Engineer: The starting design is an antibody Fv against the autoinducer 2-degrading protein LsrG, from Planctomycetota.

Target: MPQPEFAIAVTFEIKPEFVEQFHARILQQATDSLTKEPGCCQFDVLLDEAVPTTFFLYETYVDAAAFDAHKQTEHFADYDRAVADWVIGKSVRRLKMVSRS

Starting design: VH: DVQLQESGPSLVKPSQTLSLTCSVTGDSITNKFVSWIRKFPGNRLEYMGYVYLDRLTYYNPSLKSRISITRDTSKNQYYLDLNSVTTEDTATYYCANTLTAYWGQGTLVTVSA VL: DIVLTQSPATLSVTPGNSVSLSCRASQSVSKALHWYQQKSHESPRLLIKFASQSLSGIPSRFSGSGSGTDFTLSINSVETEDFGMYFCQQVGGAPSTFGGGTKLEIK

Predicted starting complex, target first:
């Protein structure tokens, strides 16, 4: 398996009334990225145990160009539109992979 | 996988509290949500609400303050309480995990004097 | 609440023919729409999620399309086990709501 060179850390704050829908939709997005994008290596969805409206995503890609390609997919565009009204806030960190155990 | 089973009384008198239990089996990341849905006579479905991680609840505004959804983590059970019922609350009640798309078999509750 | 209108209310079909079932939302739900089948004395069965996403274990003759306000469930070559009620559910707004259903019956 190729070693990913690039990672994305995303934090979402979700409107309380949409947490169930967001959880379902982000799991589908993780599946779509892993199955439809050869450059997506990992897509983990994590729940903050202390703040139930907070989701954390850890995504890894072969390189930054693969992440740029991810953002150009139709399935990403569909996901982005579907969740837009459910999200209070989103922060994204772009990360260079320096070590993976 | 998650499996769900509803239990509780089949007959409740008006003005009483309808109390149902959803017993959940299966250990996965998706068993953190349980939703309640009911089907009225005439095939109309109504989403009632959910509980998430014992901390976050969402209730359909149509049920306002009459509804409570809770969980007992030690028993892996979820509870629906619906206060001040009327004959309009007669329905088949389902618990469901929307992430795995598993629904319980449903339990018919009749509200009648 | 977002109202879902399903049409027709009843659809009669000879097995082997293909059908389309309609679900129309009172406002856009993007692709946040699910389709269920419910047979007598059974719980609802999810057929299609998020307008067009297939699920493992669901026959390939079931497919979904649409976005926004107009959605279609298609069944190619209806089989006898397909008769029953079909419901759409929107999950784009809160509360989630269901359509009134389409009864698929033998012609």
């Amino acid at each position: 398996m190729p070693q990913p060179e690039f990672a994305i850390a995303v934090t979402f704050e979700i409107k309380p009334e949409f947490v169930e829908q967001f959880h379902a939709r982000i799991l589908q997005q993780a599946t779509d990225s892993l199955t439809k994008e050869p450059g997506c290596c990992q897509f983990d969805v994590l729940l903050d145990e202390a703040v139930p409206t907070t989701f954390f995503l850890y995504e890894t890609y072969v390189d930054a160009a693969a992440f740029d390609a991810h953002k150009q997919t139709e399935h990403f565009a569909d996901y982005d539109r579907a969740v837009a009204d459910w999200v209070i806030g989103k922060s994204v960190r772009r990360l260079k992979m320096v070590s993976r155990s | 996988d998650v499996q769900l089973q509803e239990s509780g009384p089949s007959l409740v008198k008006p003005s009483q509290t309808l109390s149902l239990t959803c017993s959940v089996t299966g250990d996965s990341i998706t068993n953190k949500f349980v939703s309640w849905i009911r089907k009225f006579p005439g095939n109309r479905l109504e989403y009632m609400g959910y509980v998430y991680l014992d901390r976050l609840t969402y209730y359909n505004p149509s049920l306002k303050s009459r509804i409570s959804i809770t969980r007992d983590t030690s028993k892996n059970q979820y509870y629906l309480d619906l206060n001040s019922v009327t004959t309009e609350d007669t329905a088949t009640y389902y618990c469901a995990n929307t992430l795995t798309a598993y629904w319980g078999q449903g339990t018919l509750v009749t509200v009648s004097a | 609440d977002i109202v879902l209108t399903q049409s027709p209310a009843t659809l009669s079909v000879t097995p082997g023919n293909s059908v389309s079932l309609s679900c129309r939302a009172s406002q856009s739900v993007s692709k946040a729409l699910h389709w269920y089948q419910q047979k007598s004395h059974e719980s609802p069965r999810l057929l299609i999620k998020f307008a067009s996403q297939s699920l493992s274990g669901i026959p390939s003759r079931f497919s979904g399309s649409g976005s926004g306000t107009d959605f279609t469930l298609s069944i190619n070559s209806v089989e006898t086990e397909d008769f029953g009620m079909y419901f759409c559910q929107q999950v784009g707004g809160a509360p989630s709501t269901f359509g009134g259903g389409t009864k698929l019956e033998i012609k």

How does it sit?

Analyst: Everything here about structure and binding comes from computed predictions, not measurements. With each chain numbered sequentially, the Fv straddles the target helix carrying Glu20, which hydrogen-bonds to heavy-chain Ser35, Tyr47 and Thr98. Heavy-chain CDR-H2 covers the neighbouring loops. The light chain reaches target Gln21, Arg25 and Gln28, plus Asp78 and Trp86 in another helical stretch.

Engineer: What does heavy-chain Leu99Tyr + light-chain Gly93Asn do?

Analyst: Predicted affinity falls sharply, with no reliable binding arrangement. Leu99 in CDR-H3 rests against target His23 and Ala24, while Gly93 in CDR-L3 grazes Phe18 and Gln21. Both replacements add bulk, and either could crowd the interface.

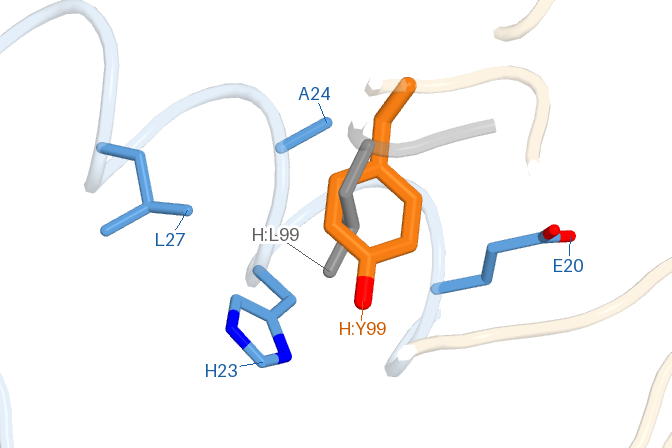
Heavy-chain Leu99Tyr overlaid on the parent's pose near target Glu20, His23, Ala24 and Leu27, with the old side chain gray, the new orange and target residues blue. Each close-up shows one of several predicted models, with close polar atoms joined by dashes; only those that persist from model to model count as bonds in the text.

Engineer: And heavy-chain Tyr52Phe + light-chain Gln53Glu?

Analyst: Predicted affinity holds about level. In CDR-H2, Phe52 keeps target Leu47 and Pro52 but loses Val19. In CDR-L2, Glu53 gives up the hydrogen bond to target Gln28 and sits near the like-charged Asp32. Elsewhere, light-chain Val91 gains a hydrogen bond and heavy-chain Thr98 loses one. The parent stays.

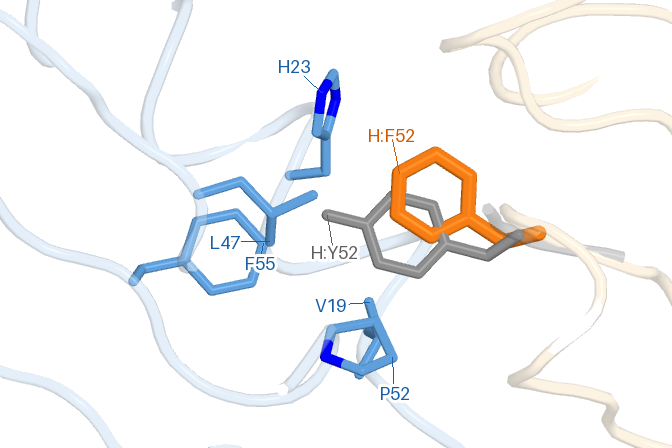
Heavy-chain Tyr52Phe beside target Val19, His23, Leu47, Pro52 and Phe55.

Engineer: What about heavy-chain Phe33Arg?

Analyst: Predicted affinity falls steeply, and the complex becomes uncertain. The CDR-H1 ring lies against target Val19, Glu20 and His23. Arginine might pair with Glu20, but a flexible, charged chain probably cannot replace that flat nonpolar surface.

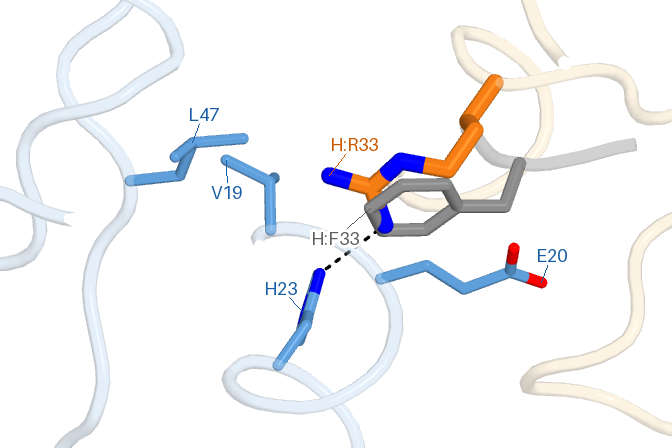
Heavy-chain Phe33Arg with target Val19, Glu20, His23 and Leu47.

Engineer: Light-chain Val91Ala?

Analyst: There is little change in predicted affinity, so the parent stands. The smaller CDR-L3 side chain still meets target Gln21, suggesting that valine's extra methyl groups contribute little.

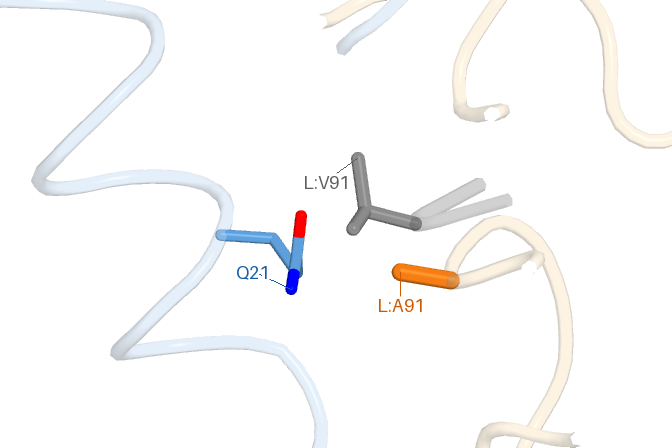
Light-chain Val91Ala beside target Gln21.

Engineer: How does heavy-chain Tyr50Val + light-chain Gln53Leu fare?

Analyst: Predicted affinity rises, making this the parent. Tyr50 in CDR-H2 hydrogen-bonds to target Pro16's backbone and leans on Glu20, whereas valine only brushes Glu20. Leu53 still touches target Gln28, without the hydrogen bond. Heavy-chain Leu56 picks up target Thr53, but other contacts loosen. The contacts don't explain the gain, and this round cannot separate the edits.

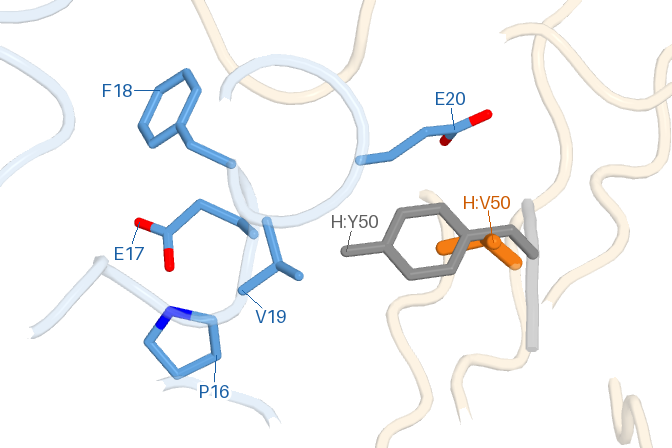
Heavy-chain Tyr50Val beside target Pro16 through Glu20.

Engineer: What happens with heavy-chain Thr98Asn?

Analyst: A large fall in predicted affinity follows, with no dependable placement. This CDR-H3 threonine hydrogen-bonds to target Glu20. Asparagine can donate such a bond too, but its longer reach and different shape may not fit.

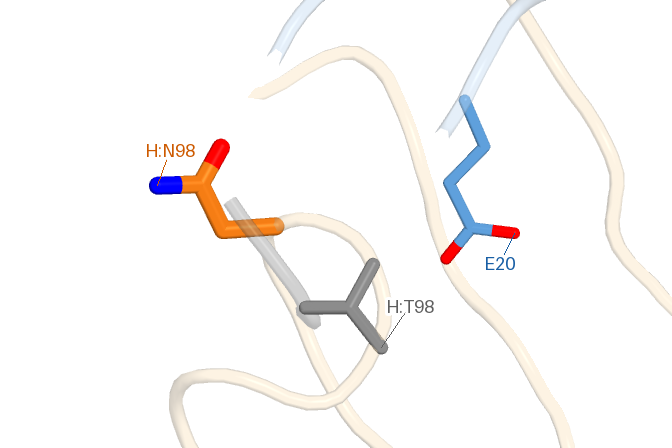
Heavy-chain Thr98Asn overlaid on the parent's pose at target Glu20.

Engineer: And light-chain Gly93Pro?

Analyst: Predicted affinity again falls a long way, and the docking is unresolved. Glycine only skims target Phe18 and Gln21, so its backbone may be what matters. Proline restricts the loop's shape and removes a backbone NH.

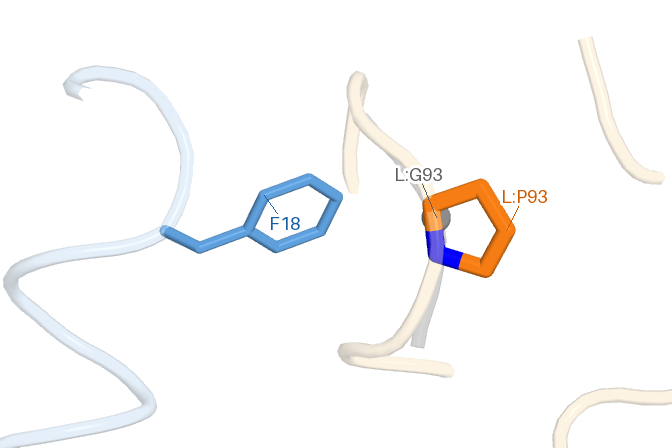
Light-chain Gly93Pro overlaid on the parent's pose near target Phe18.

Engineer: Light-chain Val91Leu?

Analyst: Predicted affinity is essentially unchanged, and the edit is not kept. Leucine retains the contact with target Gln21 and adds a backbone hydrogen bond to it. With alanine also tolerated, size seems to matter little here.

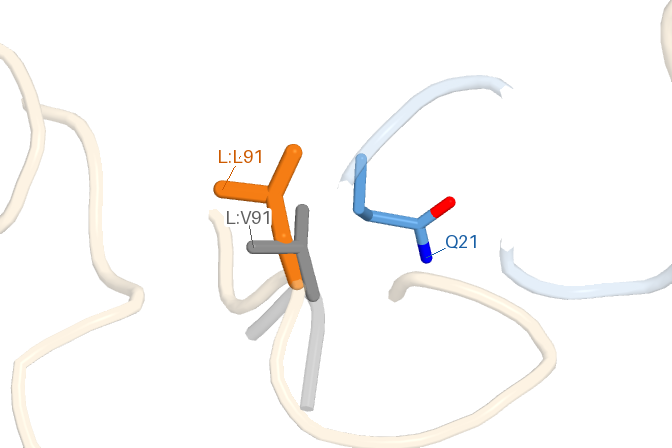
Light-chain Val91Leu beside target Gln21.

Engineer: What comes of heavy-chain Leu99Ile + light-chain Ala94Gly?

Analyst: Predicted affinity falls heavily, leaving no credible complex. Leu99 fits against target His23, Ala24 and Leu27, where isoleucine's earlier branch may sit poorly. Glycine removes the CDR-L3 methyl group touching target Glu17 and Phe18. Either could be responsible.

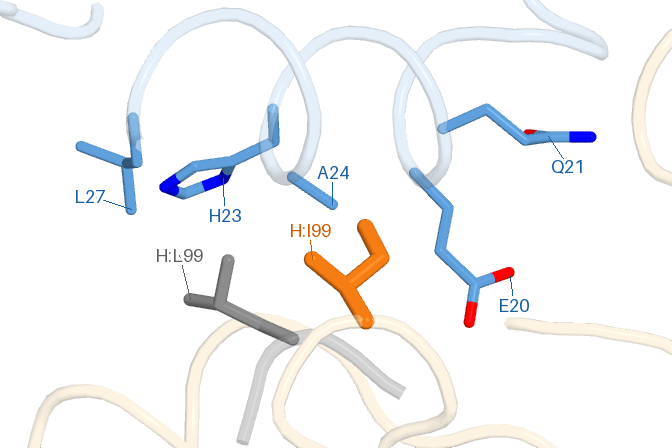
Heavy-chain Leu99Ile overlaid on the parent's pose near target Glu20, Gln21, His23, Ala24 and Leu27.

Engineer: And heavy-chain Ser35Thr + light-chain Gly92Pro?

Analyst: The fall in predicted affinity is severe, and the Fv finds no clear position. Ser35 in CDR-H1 hydrogen-bonds to target Glu20, as Gly92's backbone in CDR-L3 does to Trp86. An added methyl could crowd the former, or proline could distort the latter.

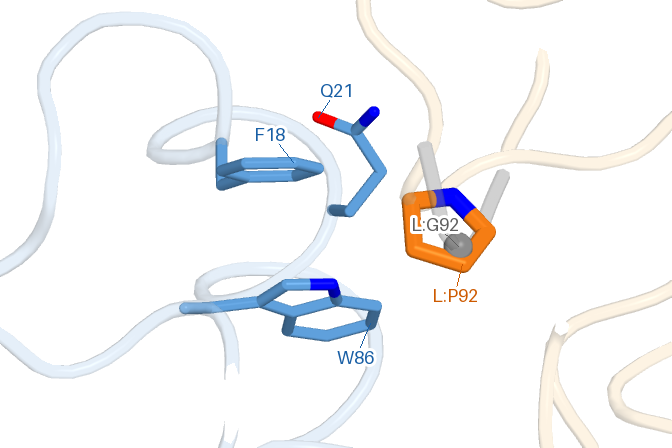
Light-chain Gly92Pro overlaid on the parent's pose near target Phe18, Gln21 and Trp86.

Engineer: Heavy-chain Val50Ala + Leu99Ile?

Analyst: Predicted affinity falls far below the parent's, without a trustworthy structure. Alanine trims a side chain that hardly reaches target Glu20, while isoleucine reshapes the contact with His23, Ala24 and Leu27. Every variant replacing Leu99 has fared badly, which casts suspicion there, though each carries another edit.

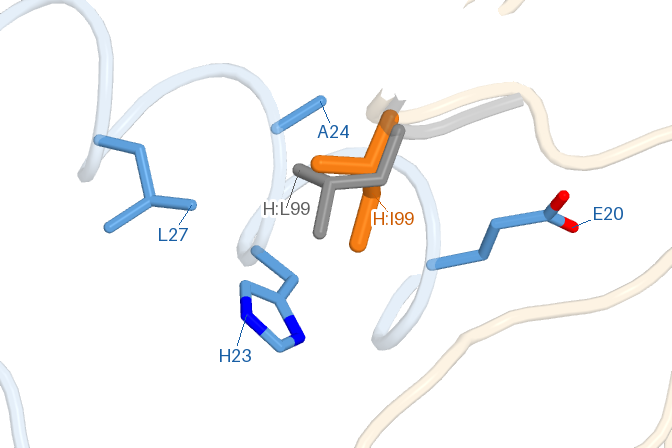
Heavy-chain Leu99Ile overlaid on the parent's pose near target Glu20, His23, Ala24 and Leu27.

Engineer: What about light-chain Leu53Thr + Gly92Ser?

Analyst: Predicted affinity rises, and both edits enter the parent. Threonine makes less contact with target Gln28, which light-chain Phe50 now reaches. Serine preserves the backbone hydrogen bond to target Trp86. Light-chain Gly93 gains one to Gln21, as Val91 loses touch with it. CDR-L3 may be better seated, but neither edit can be credited alone.

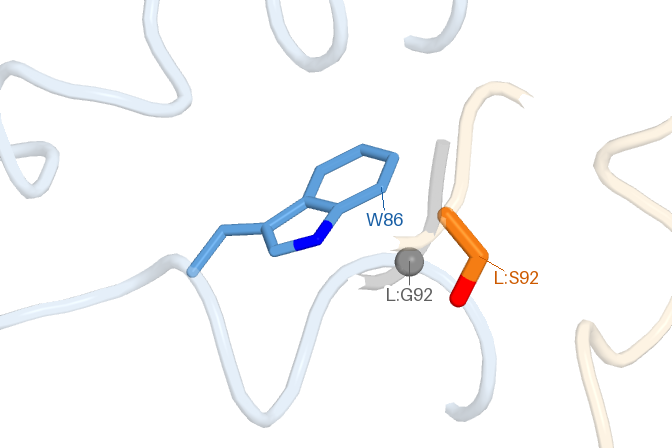
Light-chain Gly92Ser beside target Trp86.

Engineer: And the reversal, heavy-chain Val50Tyr?

Analyst: It makes predicted affinity fall sharply, so valine stays. Both residues contact target Glu20, and tyrosine restores the hydrogen bond to Pro16's backbone. However, heavy-chain Tyr52 loses target Glu20 and heavy-chain Leu53 loses Leu47. The large ring may displace its CDR-H2 neighbours, costing more than the bond returns.

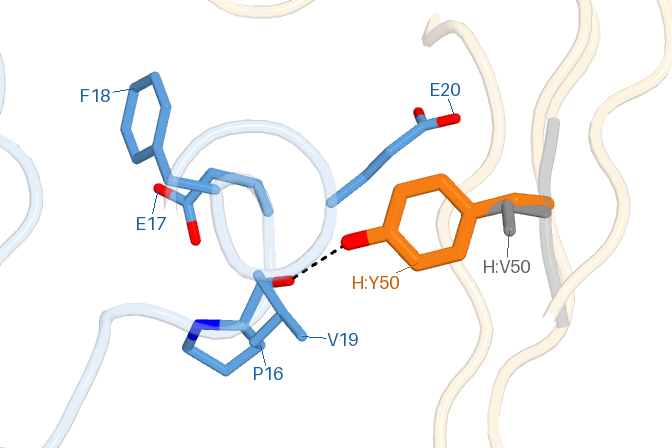
Heavy-chain Val50Tyr beside target Pro16 through Glu20.

Engineer: How about heavy-chain Tyr52Phe + light-chain Ser92Tyr?

Analyst: Predicted affinity falls markedly, and no convincing fit emerges. Tyr52 lies against target Val19 and Glu20, and Ser92's backbone bonds to Trp86. Phe52 is tolerated in the second round, so crowding by Tyr92 is the likelier cause, although the parent has since changed.

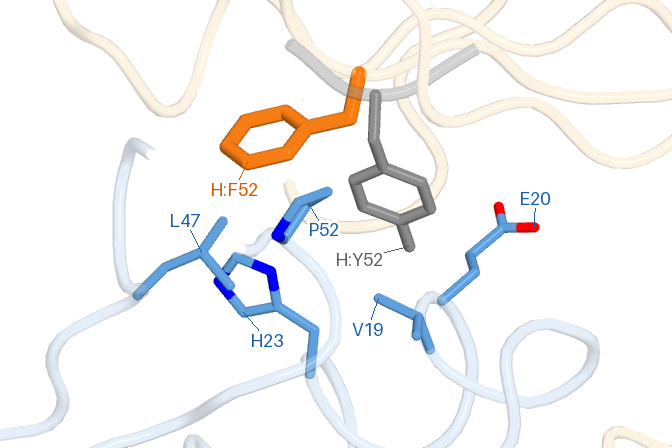
Heavy-chain Tyr52Phe overlaid on the parent's pose near target Val19, Glu20, His23, Leu47 and Pro52.

Engineer: Light-chain Ala32Glu?

Analyst: Predicted affinity rises substantially, giving a new parent. This CDR-L1 alanine has no consistent target contact. Glutamate reaches target Arg25 and Ala82 and forms a salt bridge with Arg25. That charge pairing plausibly outweighs the contacts lost by heavy-chain Tyr52 and Arg55 and light-chain Phe50.

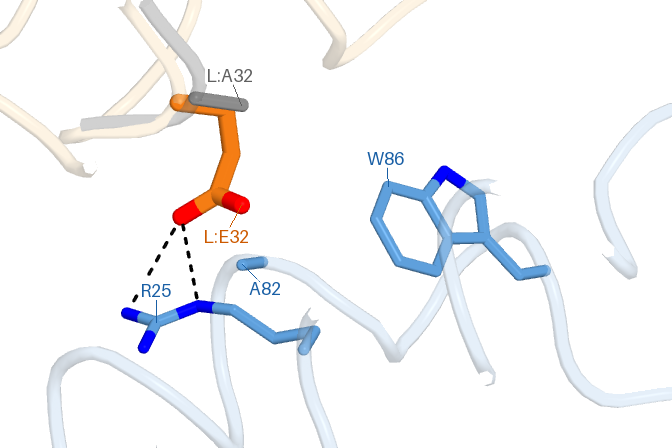
Light-chain Ala32Glu beside target Arg25, Ala82 and Trp86.

Engineer: And heavy-chain Tyr58Phe?

Analyst: Predicted affinity barely moves, so tyrosine remains. Either CDR-H2 ring rests on target Glu17, suggesting that the hydroxyl is dispensable.

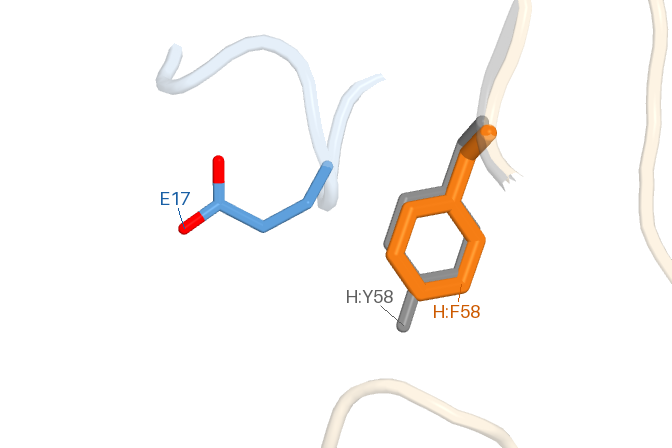
Heavy-chain Tyr58Phe beside target Glu17.

Engineer: Which design is best overall?

Analyst: The one carrying heavy-chain Tyr50Val and light-chain Ala32Glu + Gln53Thr + Gly92Ser. Its interface is confidently modelled, and its predicted affinity is far above the starting design's.

Final design: VH: DVQLQESGPSLVKPSQTLSLTCSVTGDSITNKFVSWIRKFPGNRLEYMGVVYLDRLTYYNPSLKSRISITRDTSKNQYYLDLNSVTTEDTATYYCANTLTAYWGQGTLVTVSA VL: DIVLTQSPATLSVTPGNSVSLSCRASQSVSKELHWYQQKSHESPRLLIKFASTSLSGIPSRFSGSGSGTDFTLSINSVETEDFGMYFCQQVSGAPSTFGGGTKLEIK

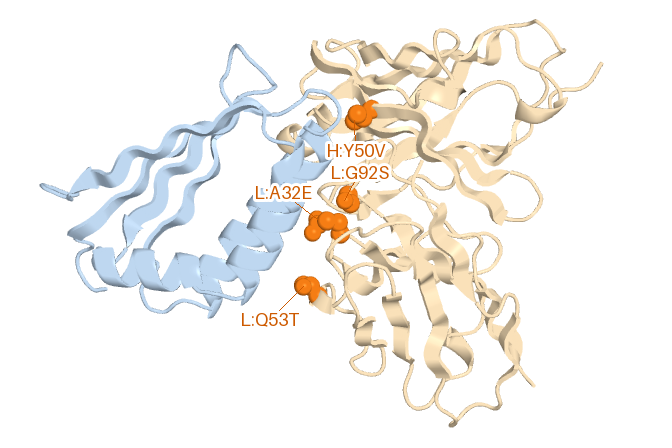
The final complex, with the target pale blue, the binder pale orange and side chains that differ from the start as orange spheres.

Engineer: So what does this target want from a binder?

Analyst: The predictions favor hydroxyl donors around target Glu20, supplied by heavy-chain Ser35, Tyr47 and Thr98, with compact Val50 alongside. Nonpolar surface from heavy-chain Phe33, Tyr52, Leu56 and Leu99 covers target Val19, His23, Ala24, Leu27, Leu47 and Pro52.

On the light chain, they favor complementary charges: Glu32 against target Arg25, with Lys31 retained against Asp78. Small residues at light-chain 92 and 93 let the backbone bond to target Trp86 and Gln21. Light-chain 91 and heavy-chain 58 accept conservative swaps.

They disfavor arginine at heavy-chain 33, tyrosine at heavy-chain 50, asparagine at heavy-chain 98 and proline at light-chain 93. Replacing heavy-chain Leu99, or putting proline or tyrosine at light-chain 92, also looks risky, though that evidence comes only from paired edits.